How does a binder grip a surface with so little to hold? This site on enamine/imine deaminase is mostly helical, with small alanines lying among polar and charged side chains, a tryptophan and a loop proline. A partner has to cover the nonpolar parts without leaving polar groups cut off from water and unpaired.

The target sequence: MSDIQRHHTNARMSRVVVHNGTVYIGGQTADDRNQDITGQTQQVLAKIDGYLKDAGIDKSRLLSAQVWLKDIESDFAGMNAVWDAWTSPGNTPTRATVESRLAAPDLLVEIAVIAAAK

The starting design, a helical minibinder of 92 residues: DPGLMEHKVRVLERAAGDLSAAEAVVEVVLAQNPDVDPEIRRALEDLLAAVRRLKAERGGSKATPADQAEILRRIRAVREADQRWMRRNGLQ

Modelled complex:
């Protein structure tokens, strides 16, 4: 049975879980919600970069991404502009992008990722 | 890495009509490439300054055709700086 490493843990959740060579990063949302989709996506991806670094890796090890958008019709293009600039070419994860109501009305995007550990 | 900047340049070109997207893209590129060649870095910083100025003048994210033309000219300067860097390093 492999050890489970947990980072940034509170009573409700861990932001990062590492098990069996896999890193799970929970859904991230923007801290400054007064930003539009490009600013919120930028904040989310910066948080994901930080959590990947905490796990000793970077985005070149991404396996999978789930993207939730509050309004996919309005915001798919803006989210993708930032996403496409951010990704490691040749090392892009699988991705699903869907519309969903998020935990607060001023959240425009949430992203969760899975990556390969070192 | 030689081809990585051309990818970023093409993303910037697609974003040139949306000042908020262009701003965010340049910021991401600069943050992810801290060791980029100084000429390329300066071209990116000049582009970012121009995008920020235009965004402030418009009070929003929509670029006019004249704004887009200026942004595309500055994106071309980034591409040209990258091409000069590649030639200096025997990559093209």
């Amino acid at each position: 049975m492999s050890d489970i490493q947990r980072h940034h843990t509170n009573a409700r959740m861990s932001r990062v879980v590492v098990h069996n060579g896999t890193v799970y990063i929970g859904g991230q949302t923007a801290d400054d919600r007064n930003q539009d989709i490009t600013g919120q996506t930028q904040q989310v991806l910066a948080k994901i970069d930080g959590y990947l670094k905490d796990a000793g890796i970077d985005k070149s090890r991404l396996l999978s991404a789930q993207v939730w958008l509050k309004d996919i019709e309005s915001d798919f293009a803006g989210m993708n502009a930032v996403w496409d600039a951010w990704t490691s070419p040749g090392n892009t994860p699988t991705r699903a992008t869907v519309e969903s109501r998020l935990a607060a009305p001023d959240l425009l995007v949430e992203i969760a990722v899975i990556a390969a550990a070192k | 890495d030689p081809g990585l900047m051309e990818h970023k340049v093409r993303v910037l070109e697609r974003a040139a009509g949306d000042l908020s997207a262009a701003e965010a893209v340049v910021e991401v590129v600069l943050a992810q490439n801290p060791d980029v060649d100084p000429e390329i870095r300066r071209a990116l910083e000049d582009l970012l300054a121009a995008v920020r100025r235009l965004k402030a003048e418009r009070g929003g994210s929509k670029a006019t055709p004249a704004d887009q033309a200026e942004i595309l000219r500055r994106i071309r300067a980034v591409r040209e700086a990258d091409q000069r860097w590649m030639r200096r390093n025997g990559l093209q």

All structures and outcomes here are computed predictions, and none has been measured in the lab. Each design is made from the current lead and compared with it, beginning with the starting sequence. Substitutions are always in the binder.

## Design 1: Two shorter side chains

What happens with R14→G in helix 1 and E27→D in helix 2?

Result: The design is predicted to bind much more weakly, and has no reliable placement on the target. In the lead, R14 forms a salt bridge with target D84, and E27 hydrogen-bonds to target Q42. Glycine tends to destabilize helices and aspartate has less reach than glutamate, so either could contribute.

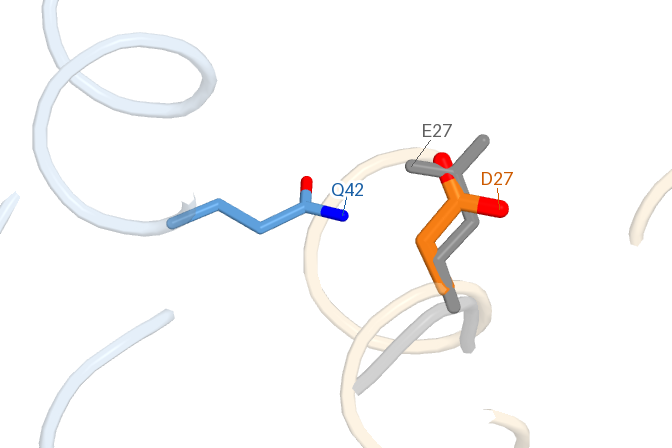
E27→D beside target Q42, with the old side chain in gray, the new one in orange and the target in blue. Each close-up shows one of several predicted models, with close polar atoms joined by dashes; the text goes by what most predictions agree on, which may be fewer bonds.

## Design 2: Nonpolar for nonpolar

Do V29→I in helix 2 and M86→L in helix 4 make a difference?

Result: The modelled interaction gets stronger, and this becomes the current lead. Neither position makes lasting contact with the target before or after, so the contacts do not explain the gain. Better packing within the binder is one possibility.

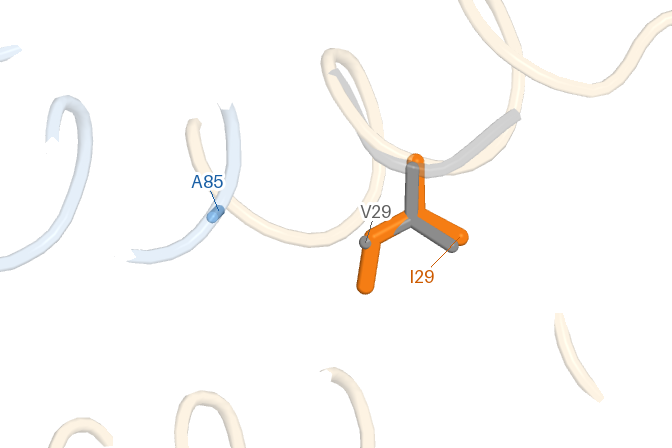
V29→I, shown with target A85.

## Design 3: More hydrocarbon

What about K8→M and V11→I in helix 1, together with E27→L?

Result: Predicted binding is much weaker. M8 rests against target A85 but lacks lysine's hydrogen bond to that residue's backbone, and L27 gives up the bond to target Q42. I11 keeps valine's partners, while binder H7 loses its hold on target D84 and P89. The extra hydrocarbon apparently cannot repay these losses.

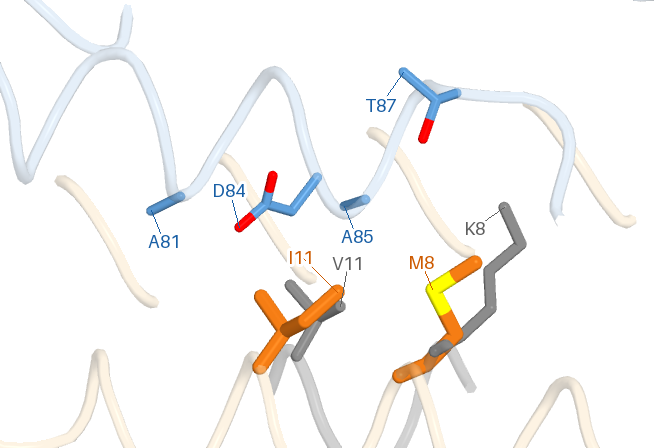
V11→I and K8→M near target A81, D84, A85 and T87.

## Design 4: Methionine at 25

How does helix 2 take V25→M?

Result: The modelled interaction gets much weaker, with no dependable bound arrangement. V25 lies against target A81 and A85. Alanines let a neighbouring helix come very close, so the longer methionine probably has too little room.

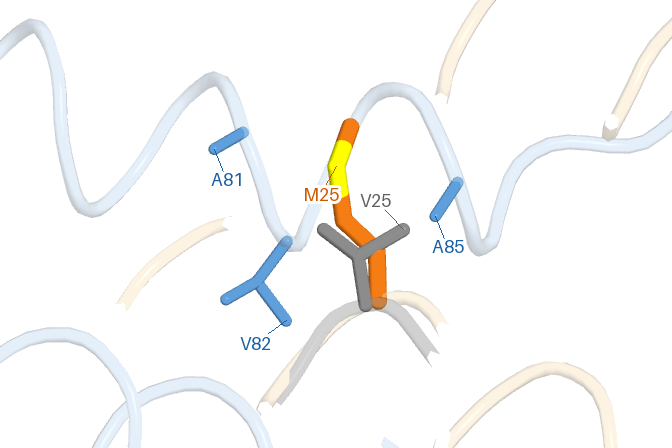
V25→M alongside target A81, V82 and A85.

## Design 5: Asparagine at 21

What does A21→N, a turn earlier in helix 2, do?

Result: The design is predicted to bind much more tightly and takes over as the current lead. Alanine only grazes target T38 and A81, whereas asparagine settles against A81, suggesting that it fills spare space. The gain comes even though binder S20 loses its hydrogen bonds to target D36 and T38.

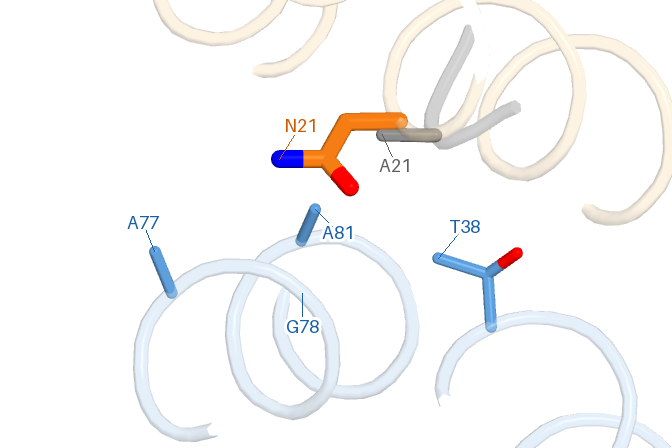
A21→N among target T38, A77, G78 and A81.

## Design 6: Alanine and tyrosine

What if N21→A is paired with W85→Y in the binder's helix 4?

Result: Predicted binding weakens sharply. Position 21 loses its packing against target A81. Binder S20 regains its hydrogen bonds, while binder Q32 trades those with target D49 and K59 for one to the backbone of target W86. Binder position 85 stays out of steady contact, so undoing the previous gain is the likeliest cause.

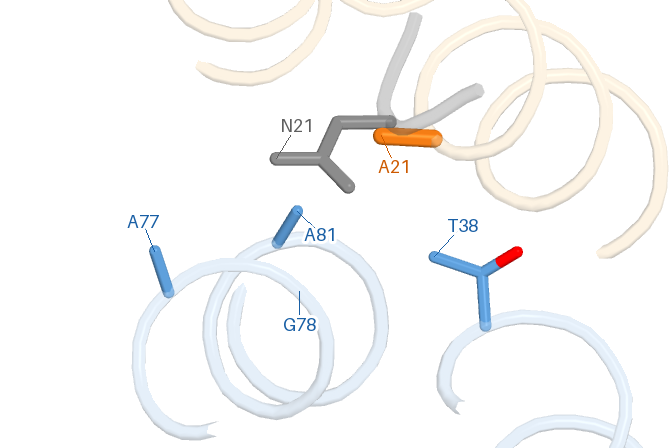
N21→A with target T38, A77, G78 and A81.

## Design 7: Positions 8, 11 and 20

How do K8→M and V11→Q fare alongside S20→H in helix 2?

Result: The design is expected to bind much more weakly, and its position on the target is uncertain. In the lead, K8 bonds to the backbone of target A85, V11 sits against target D84 and A85, and S20 only skims the surface. Glutamine may fit valine's close quarters poorly, but its effect is not isolated.

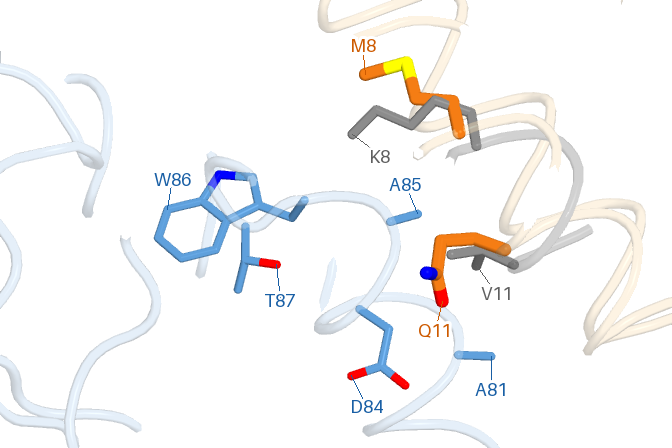
V11→Q and K8→M near target A81, D84, A85, W86 and T87.

## Design 8: A charge reversal

Does R76→E in helix 4 matter?

Result: The modelled interaction is essentially unchanged, and the substitution is not kept. Neither side chain steadily touches the target, which probably explains why either charge is tolerated.

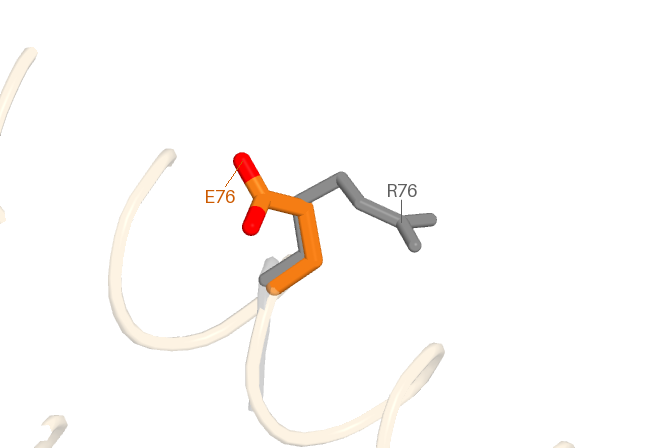
R76→E, with no target residue near enough to draw.

## Design 9: Leucine at 27

What does E27→L do on its own?

Result: The design is predicted to bind more weakly. Leucine only brushes target Q42 and cannot accept a hydrogen bond from its amide as glutamate can, a plausible reason for the loss. Binder Q32 also shifts from target D49 and K59 to target W86.

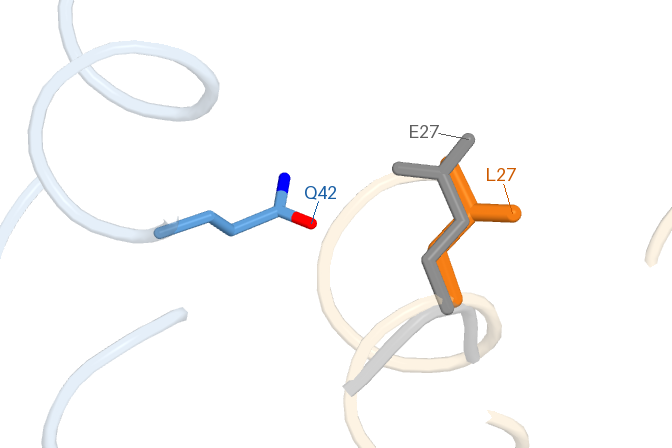
E27→L next to target Q42.

## Design 10: Helices 1 and 4

What comes of K8→Y combined with I75→T and R76→E in helix 4?

Result: The modelled interaction strengthens, and all three substitutions pass into the current lead. Y8 lies against target A85 in place of lysine's backbone hydrogen bond. Binder Q32 gains a bond to that backbone and packing against target W86 while losing target D49, and binder V25 loses contact with A85.

Positions 75 and 76 have no steady target contact, and R76→E alone makes little difference. A ring covering alanine's methyl group is an appealing explanation, though I75→T may contribute.

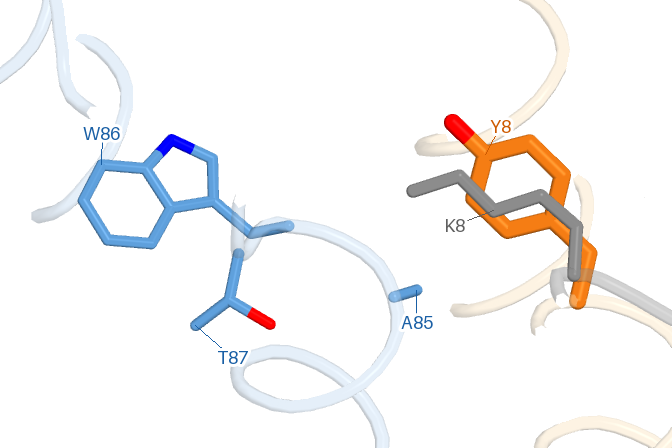
K8→Y beside target A85, W86 and T87.

## Design 11: Along helix 2

How does the binder respond to N21→F, E27→K and Q32→L?

Result: It is predicted to bind much more weakly, and no trustworthy complex emerges. Phenylalanine may be too large for asparagine's place against target A81. Lysine cannot accept a hydrogen bond from target Q42, and leucine cannot reproduce glutamine's bonds to target K59 and A85. Any of these could be responsible.

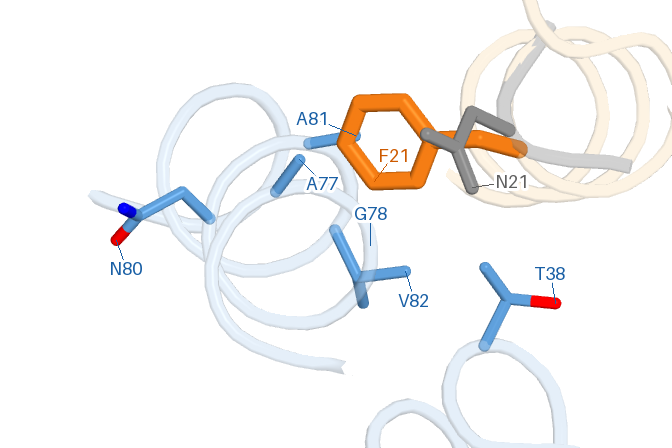
N21→F overlaid on the earlier design's pose, with target T38, A77, G78, N80, A81 and V82.

## Design 12: One carbon less, one more

What is the effect of E27→D with its neighbour V28→I?

Result: The modelled interaction gets weaker. D27 loses the hydrogen bond to target Q42, presumably for lack of reach. I28 keeps target Q42 and A85 but exchanges target W86 for V82, and binder V11 slips off A85. Even conservative substitutions can change which residues meet.

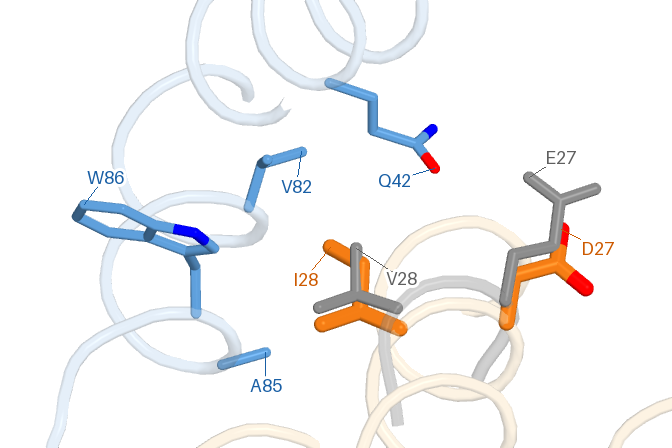
V28→I and E27→D with target Q42, V82, A85 and W86.

## Design 13: Rings in helix 1

How do Y8→H and R14→F work together?

Result: Predicted binding is far weaker. The smaller H8 ring hardly reaches target A85, and F14 replaces the salt bridge to target D84 with no lasting contact. Binder Q32 lets go of target A85 and W86, although binder V25 regains A85. This design cannot tell us which substitution costs more.

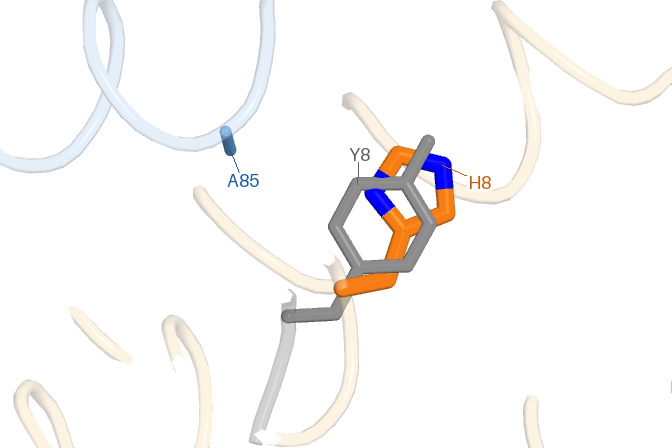
Y8→H near target A85.

## Design 14: Positions 3, 21 and 28

What follows from G3→Y in helix 1, plus N21→A and V28→I?

Result: The design is expected to bind more weakly. Y3 finds no steady partner, A21 loses close packing against target A81, and I28 touches target V82 and A85 while giving up Q42 and W86. Nearby contacts rearrange too, with binder Q32 also leaving target W86. A poorer fit along helix 2 seems likely.

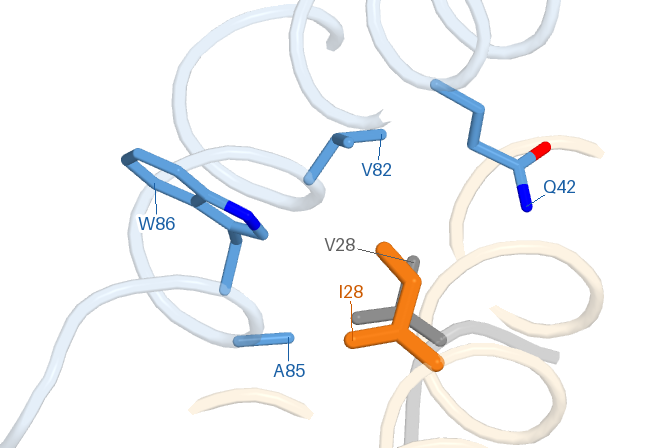
V28→I amid target Q42, V82, A85 and W86.

## Design 15: Arginine at 32

What does Q32→R in helix 2 bring?

Result: The modelled interaction gets much weaker. Arginine still lies against target W86, but loses glutamine's hydrogen bonds to target K59 and the A85 backbone. It also puts a positive charge beside K59, so repulsion probably adds to the cost. Binder V11 loses contact with A85 as well.

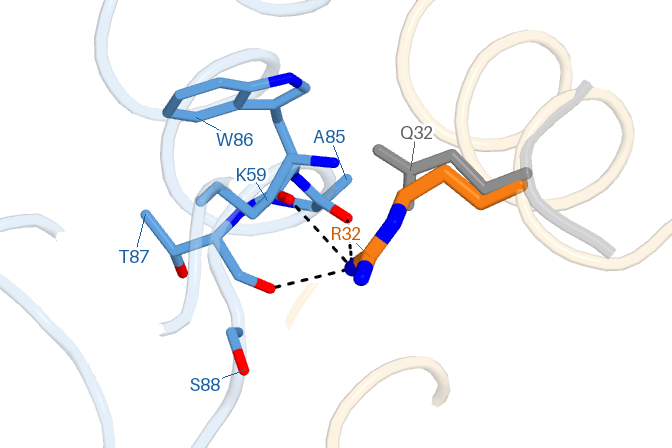
Q32→R with target K59, A85, W86, T87 and S88.

## Design 16: Three phenylalanines

What happens with H7→F and V11→F in helix 1, plus Q32→F?

Result: Predicted binding falls steeply, leaving the binder without a convincing placement. Phenylalanine cannot make H7's hydrogen bond to the backbone of target D84, or Q32's bonds to target K59 and A85. It may also crowd the space that V11 occupies.

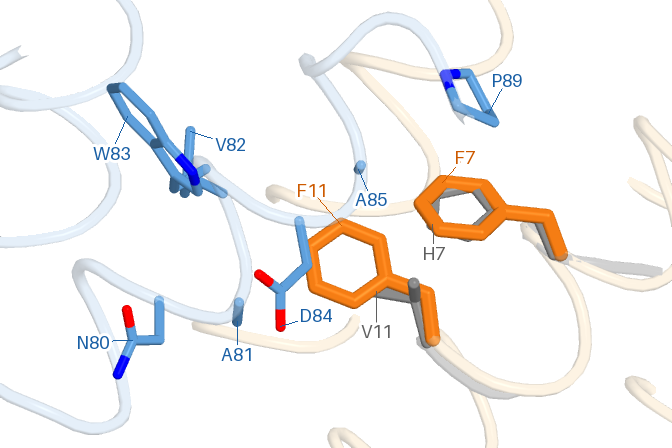
H7→F and V11→F overlaid on the earlier design's pose, with target residues including A81, D84, A85 and P89.

## Design 17: Charge and size

What about L4→E and Y8→W in helix 1, with V28→L?

Result: The design is predicted to bind much more weakly, and its contacts cannot be read with confidence. In the lead, L4 covers target P89, Y8 covers target A85, and V28 nestles among target Q42, A85 and W86. A charge against proline's nonpolar ring, or extra bulk at the other positions, could disrupt this fit.

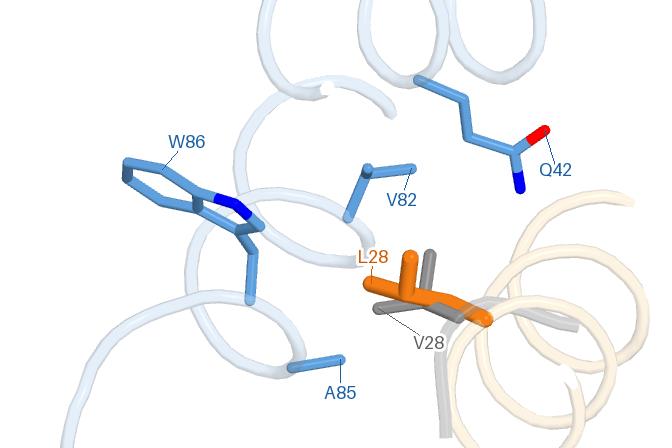
V28→L near target Q42, V82, A85 and W86.

## Design 18: Small polar side chains

How do V11→N in helix 1 and A24→S in helix 2 fare?

Result: The modelled interaction becomes much weaker. Yet N11 adds a hydrogen bond to the backbone of target D84, and S24 bonds to target T38 and Q42 while keeping alanine's packing against T38. Position 11 loses target A85, and binder Q32 loses target A85 and W86. Polar groups must shed water to pair up, and the new bonds may not repay that cost.

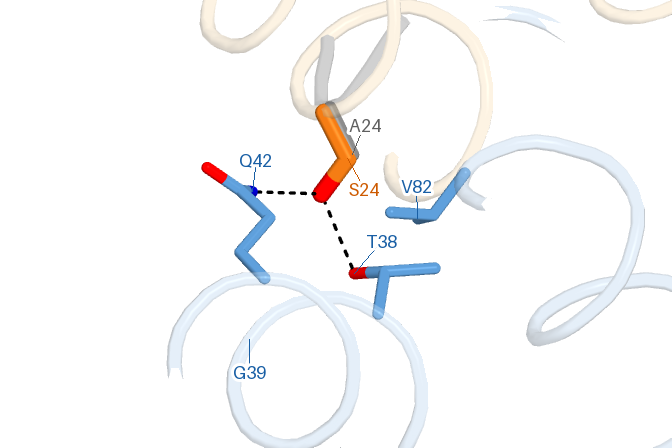
A24→S beside target T38, G39, Q42 and V82.

## Design 19: Alanine at 14

What does R14→A do alone?

Result: Predicted binding stays about the same, and the current lead keeps R14. The salt bridge to target D84 disappears, so it seems to contribute little. In hindsight, the losses in designs 1 and 13 more likely come from the accompanying substitutions, or from glycine and phenylalanine themselves.

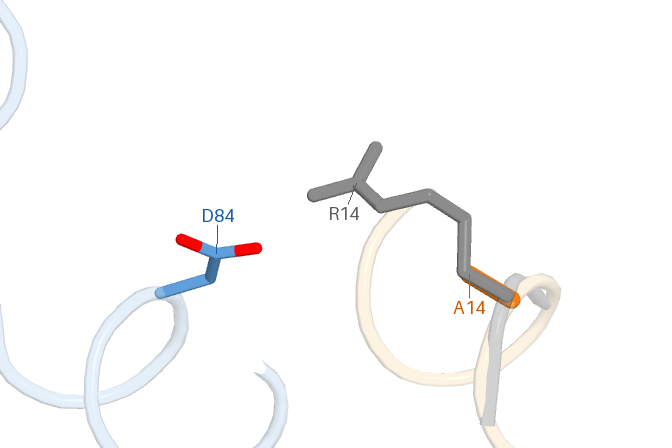
R14→A next to target D84.

## What this target wants

The best design overall is design 10, predicted to bind much more tightly than the start and modelled with a confident interface. It carries K8→Y, A21→N, V29→I, I75→T, R76→E and M86→L.

Its sequence: DPGLMEHYVRVLERAAGDLSNAEAVVEVILAQNPDVDPEIRRALEDLLAAVRRLKAERGGSKATPADQAEILRRTEAVREADQRWLRRNGLQ

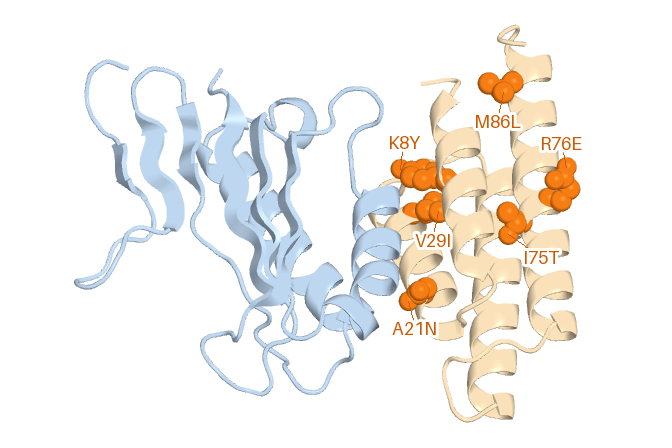
The final complex, with the target in pale blue, the binder in pale orange and side chains that differ from the start as orange spheres.

The predictions favor two binder helices fitted closely around target A81 and A85, with compact, nonpolar side chains at V11, V25 and V28, and A24 against target T38. Asparagine at 21, resting on target A81, gives the clearest gain from a single substitution. Along helix 1, Y8 covers target A85, L4 and H7 meet target P89, and H7 bonds to the backbone of target D84, though none of these is tested alone.

Around this core, the predictions favor hydrogen-bonding side chains of suitable length and charge: glutamate at 27 for target Q42, and neutral glutamine at 32 for target K59, A85 and W86. The salt bridge from binder position 14 appears dispensable, while substitutions away from the contacts can help, as V29→I and M86→L do together.

The clearest things to avoid are a long side chain at 25, leucine at 27 and a positive charge at 32. Combined substitutions also argue against larger or polar residues at 11, larger ones at 28, and phenylalanine at 21. In these models, a close fit seems to count for more than simply adding hydrogen bonds or hydrophobic bulk.